Client: The target is a bacterial RNA-binding S4 domain-containing protein, possibly just one domain of it, and the binder is a nanobody.

Target sequence: MNKIKISTEFIKLDAFLKWAAIVGSGSEAKVYIQNGLVKVNNEICIQRGKKLKVGDIVSFEDSDFEIV

Starting nanobody: QVQLQESGGGLVQAGGSLRLSCTTSGFTSPIVRLSWFRQAPGEEREFVGEINTILLTTRYADSVKGRFTISRDNAKNTFYLQMNSLKTEDTAVYYCARLLPYSGSTNLEEKYDPWGQGTQVTVSS

What is the site like?

Consultant: It combines a largely hydrophobic surface, including target Val31, Tyr32, Leu37, Phe60 and Phe65, with an acidic loop carrying Glu61 and Asp62. The nanobody's CDR1 loop lies along the acidic loop, CDR2 meets the helix bearing target Tyr32, and CDR3 covers the phenylalanines. Numbering is sequential along each chain, without an antibody scheme. All structures and binding effects here are computed rather than measured, so they may be mistaken.

Client: What happens with p.Ile31His in CDR1 and p.Tyr102Trp in CDR3?

Consultant: The design ranks lower than the start, which remains our baseline. Binder Ile31 only grazes target Glu61, while binder Tyr102 rests against target Ala20 and Phe65. The variant has no reliable placement, and neither replacement can be blamed individually.

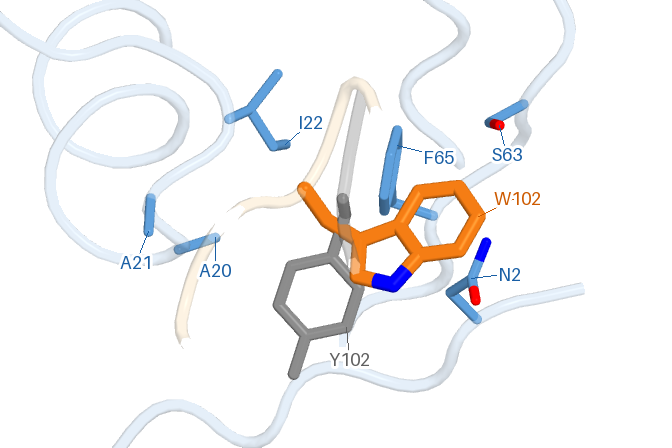
Replacement p.Tyr102Trp near target Ala20 and Phe65, with the old side chain gray, the new one orange and target residues blue. Throughout, dashed lines are the polar contacts of just the one model drawn; a bond that most other predictions lack is treated as absent in the text.

Client: And p.Ser29Tyr in CDR1?

Consultant: It is predicted to bind much more tightly and becomes the baseline. Serine touches target Glu61 and hydrogen-bonds to Asp62; tyrosine lies against both and still bonds to Asp62, though the backbone bond goes. Elsewhere, binder Thr28 loses its bonds to target Asp62, while binder Arg98 gains salt bridges to both acidic residues. The broader ring and the new charge pairing plausibly explain the gain.

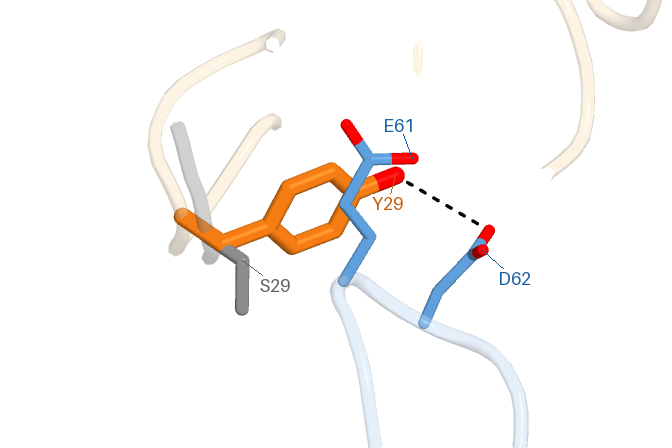
Replacement p.Ser29Tyr beside target Glu61 and Asp62.

Client: How does p.Ile54Leu in CDR2 fare?

Consultant: The modelled interface deteriorates sharply. Isoleucine nestles against target Tyr32 and Leu37, whereas leucine yields no dependable complex. Both are hydrophobic and equal in size, so the position of the branch probably matters.

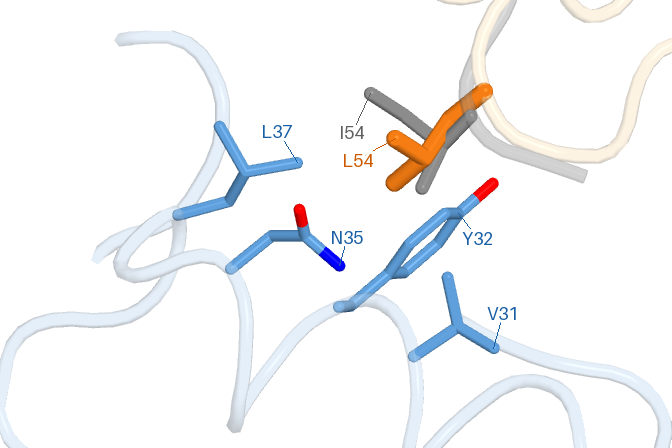
Replacement p.Ile54Leu near target Tyr32 and Leu37.

Client: What about p.Tyr29His?

Consultant: It is predicted to be tolerated, ranking about level, and the baseline keeps tyrosine. Histidine still lies against target Glu61 and Asp62 but lacks the hydrogen bond to Asp62. That suggests ring packing matters more here than the bond.

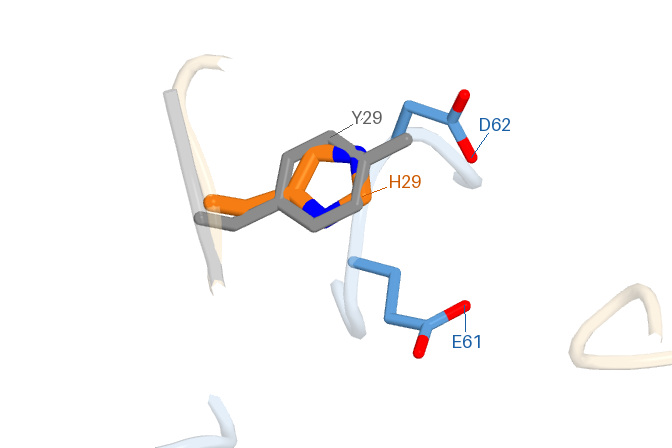
Replacement p.Tyr29His beside target Glu61 and Asp62.

Client: And p.Pro101Met in CDR3?

Consultant: This design ranks far lower. Proline sits against target Phe60, Glu61 and Ser63, and with methionine the nanobody's position becomes uncertain. A flexible chain may lose that compact fit without offering anything in exchange.

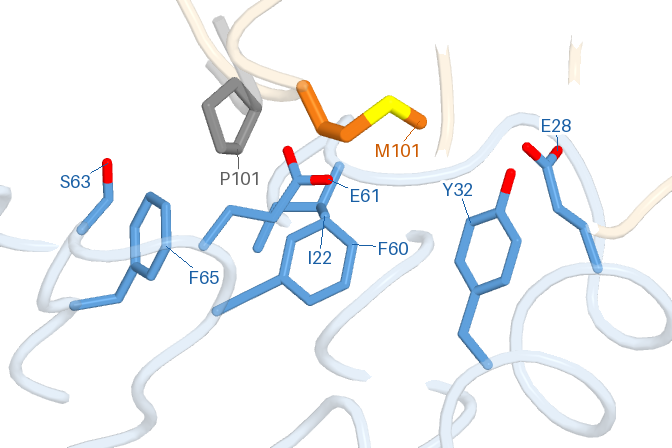
Replacement p.Pro101Met near target Phe60, Glu61, Ser63 and Phe65.

Client: Suppose p.Val32Ile in CDR1 comes with p.Leu99Arg in CDR3?

Consultant: The pair is predicted to bind more weakly. Binder Val32 touches target Tyr32 and Phe60 and makes a backbone hydrogen bond to Glu61. Isoleucine keeps the packing but loses the bond, perhaps because extra bulk shifts the backbone. Binder residue 99 merely brushes target Glu61 either way, though it could share the blame.

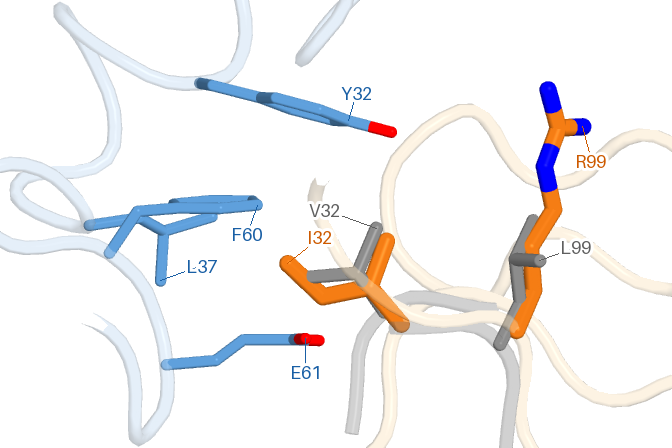
Replacements p.Val32Ile and p.Leu99Arg near target Tyr32, Phe60 and Glu61.

Client: What of p.Tyr29Ser with p.Lys111Arg in CDR3?

Consultant: The modelled interface deteriorates greatly. Serine hydrogen-bonds to target Asp62, but the ring's packing disappears, as do the salt bridges from binder Arg98. Binder residue 111 has no lasting contact in either form. Given the earlier result at position 29, losing tyrosine is the likelier cause.

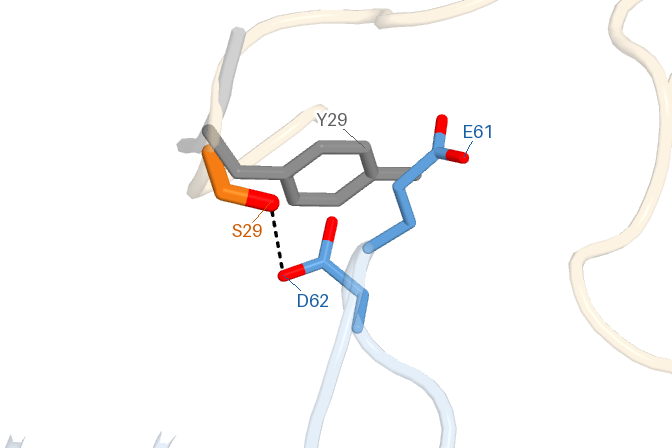
Replacement p.Tyr29Ser beside target Glu61 and Asp62.

Client: How about p.Val32Arg?

Consultant: It is predicted to be severely damaging, and no trustworthy complex emerges. Valine's place against target Tyr32 and Phe60 probably cannot accommodate a long, charged side chain, even with target Glu61 nearby.

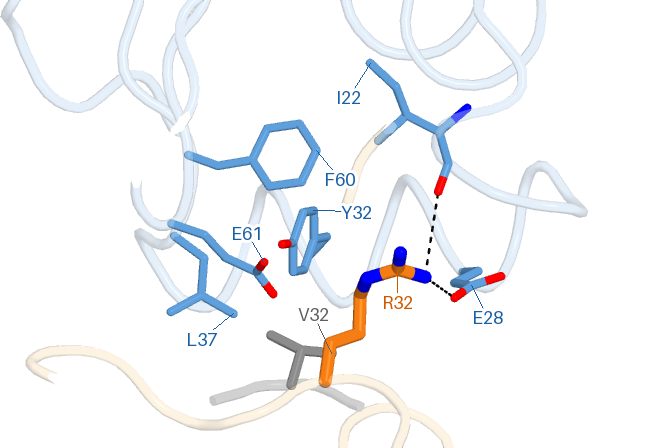
Replacement p.Val32Arg near target Tyr32, Phe60 and Glu61.

Client: And p.Leu56Arg in CDR2?

Consultant: That ranks far lower. Leucine has no persistent contact with the target, yet the arginine variant cannot be placed reliably. The contacts do not explain this result.

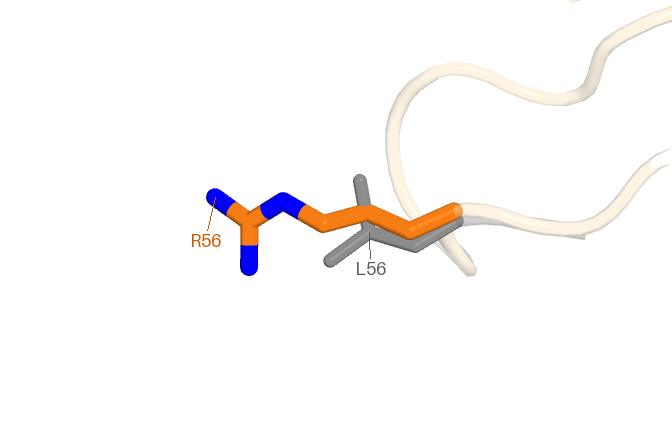
Replacement p.Leu56Arg laid onto the baseline's pose, with no target residue close enough to draw.

Client: What does p.Arg33Gln in CDR1 do?

Consultant: The nanobody is predicted to bind more weakly. In the baseline, arginine lightly touches target Ile22, Glu28, Tyr32, Phe60 and Glu61; glutamine skims only Tyr32. Arginine's reach and positive charge may suit the nearby glutamates even without firm contact.

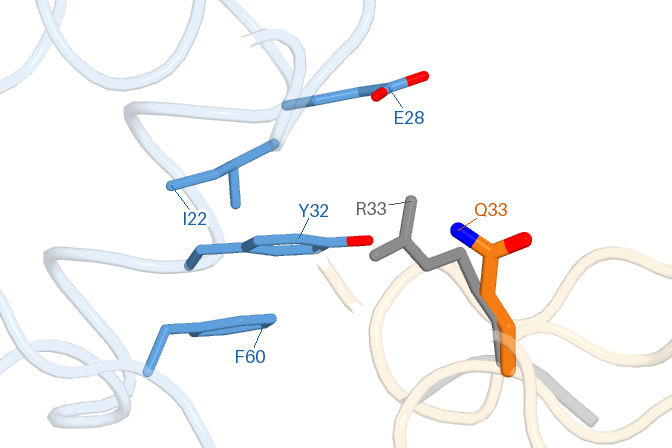
Replacement p.Arg33Gln near target Ile22, Glu28, Tyr32 and Phe60.

Client: How does p.Tyr29Lys with p.Ile54Phe compare?

Consultant: It ranks far below the baseline. With no convincing arrangement, nothing shows lysine replacing tyrosine's contacts with the acidic loop, or phenylalanine fitting against target Tyr32 and Leu37. Either replacement could be responsible.

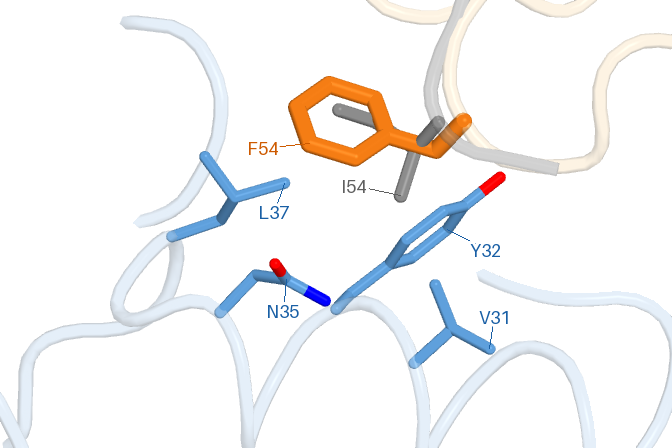
Replacement p.Ile54Phe near target Tyr32 and Leu37.

Client: And p.Tyr29Lys with p.Leu55Ile in CDR2?

Consultant: Together they are predicted to be very damaging. Binder Leu55 normally leans on target Glu28 and Val31, and this variant has no settled position. Opposite charge alone may not substitute for a ring at the acidic loop, but lysine is never tested by itself.

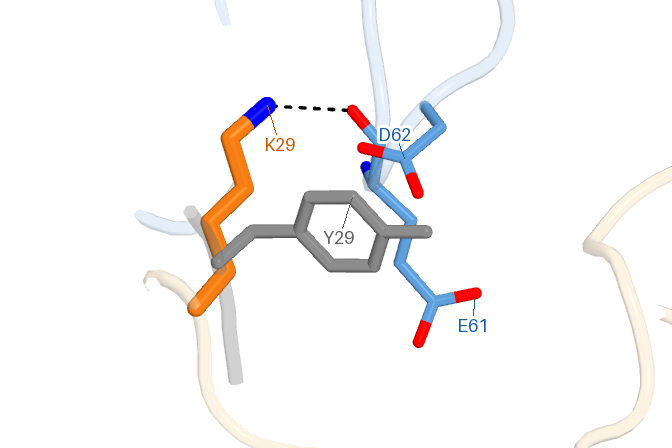
Replacement p.Tyr29Lys beside target Glu61 and Asp62.

Client: What about p.Leu55Tyr alone?

Consultant: The modelled interface deteriorates badly. Leucine's packing against target Glu28 and Val31 gives way to an uncertain complex. A larger, rigid ring may fit poorly against this helix.

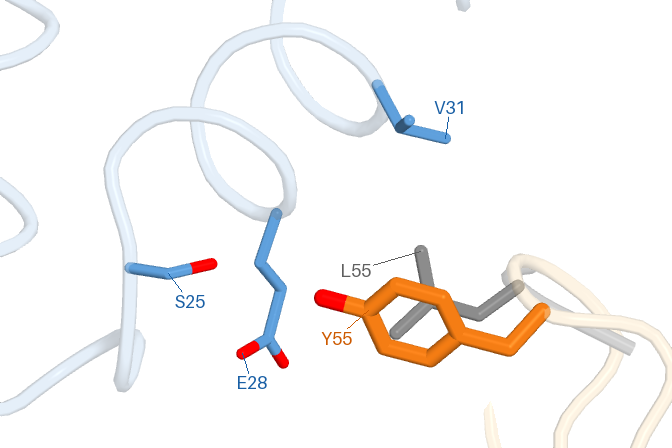
Replacement p.Leu55Tyr near target Ser25, Glu28 and Val31.

Client: And p.Val32Leu?

Consultant: It is predicted to bind far more weakly, with no credible placement. Leucine is hydrophobic like valine, but longer. Since isoleucine and arginine also appear in lower-ranking designs, space beside target Tyr32 and Phe60 seems limited.

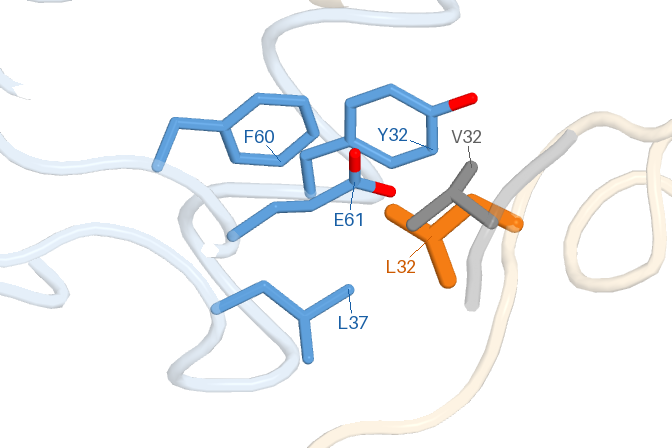
Replacement p.Val32Leu near target Tyr32, Leu37 and Phe60.

Client: Where does p.Ile54Trp land?

Consultant: Far lower in the ranking. Isoleucine's fit against target Tyr32 and Leu37 has no reliable counterpart with tryptophan. Bulk may contribute, but the leucine result points to a need for a particular shape.

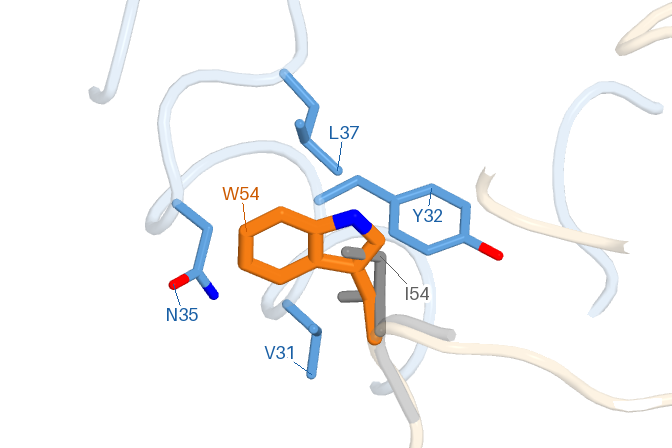
Replacement p.Ile54Trp near target Tyr32, Asn35 and Leu37.

Client: What follows from p.Ile31Arg with p.Arg98Tyr in CDR3?

Consultant: The combination is predicted to be highly damaging, leaving the complex poorly defined. Binder Ile31 hardly meets the target, whereas binder Arg98 pairs with target Glu61 and Asp62. Neutral tyrosine cannot form those salt bridges, a plausible cause that this design does not isolate.

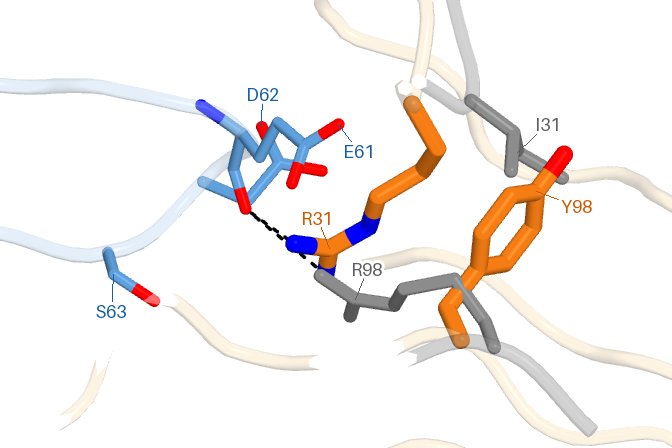
Replacements p.Ile31Arg and p.Arg98Tyr near target Glu61, Asp62 and Ser63.

Client: And p.Pro30Ile in CDR1 with p.Leu100Arg in CDR3?

Consultant: The modelled interface improves, and both enter the baseline. Before and after, binder residue 30 only grazes target Leu37 and Glu61, and binder residue 100 makes no sustained contact. Binder Val32 gains packing against target Glu61, while binder Tyr29 loses its hydrogen bond and binder Tyr102 leaves target Ala21. These shifts do not clearly explain the gain, and neither replacement can take sole credit.

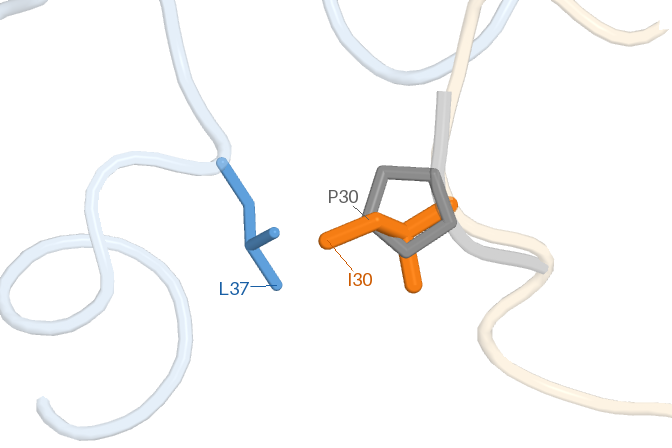
Replacement p.Pro30Ile near target Leu37.

Client: What about p.Pro101Arg with p.Ser103Thr, both in CDR3?

Consultant: They rank about the same as the baseline, which stays unchanged. Proline covers target Phe60, Glu61, Ser63 and Phe65; arginine keeps Phe65, adds Ala21 and hydrogen-bonds to the backbone of Ala20. Threonine loses serine's faint touch on target Ala21. Binder Arg33 gains contacts, including a salt bridge to target Glu28, while binder Leu55 loses some packing. Gains and losses seem to cancel.

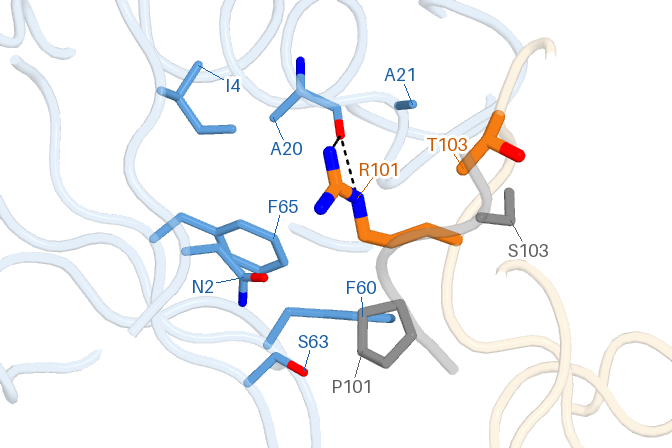
Replacements p.Pro101Arg and p.Ser103Thr near target Ala20, Ala21 and Phe65.

Client: Which design is best overall?

Consultant: The one carrying p.Ser29Tyr, p.Pro30Ile and p.Leu100Arg. It ranks far higher than the start, and its interface is predicted with confidence.

Its sequence: QVQLQESGGGLVQAGGSLRLSCTTSGFTYIIVRLSWFRQAPGEEREFVGEINTILLTTRYADSVKGRFTISRDNAKNTFYLQMNSLKTEDTAVYYCARLRPYSGSTNLEEKYDPWGQGTQVTVSS

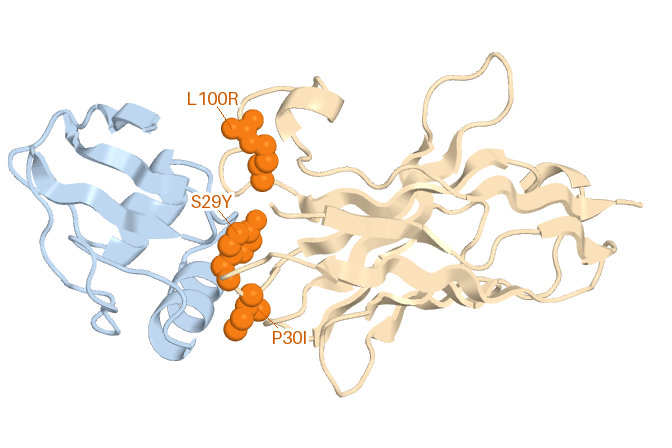
The whole final complex, with the target pale blue, the binder pale orange and side chains that differ from the start as orange spheres.

Client: So what does this target want from a binder?

Consultant: At target Glu61 and Asp62, the predictions favor a ring at binder position 29, tyrosine or histidine, alongside salt bridges from binder Arg98. On the hydrophobic surface they favor closely fitted aliphatic side chains: small Val32, beta-branched Ile54 and Leu55 on the binder. Binder Asn52 hydrogen-bonds to target Tyr32, although no replacement tests it, and arginine is preferred to glutamine at binder position 33. Proline at 101 suits the target's phenylalanines, with arginine tolerated there when accompanied by binder Thr103.

The predictions disfavor enlarging binder residue 32, reshaping 54, or placing tyrosine at 55, arginine at 56 or methionine at 101. They favor binder Ile30 and Arg100 as a pair, so positions with little direct contact deserve attention too.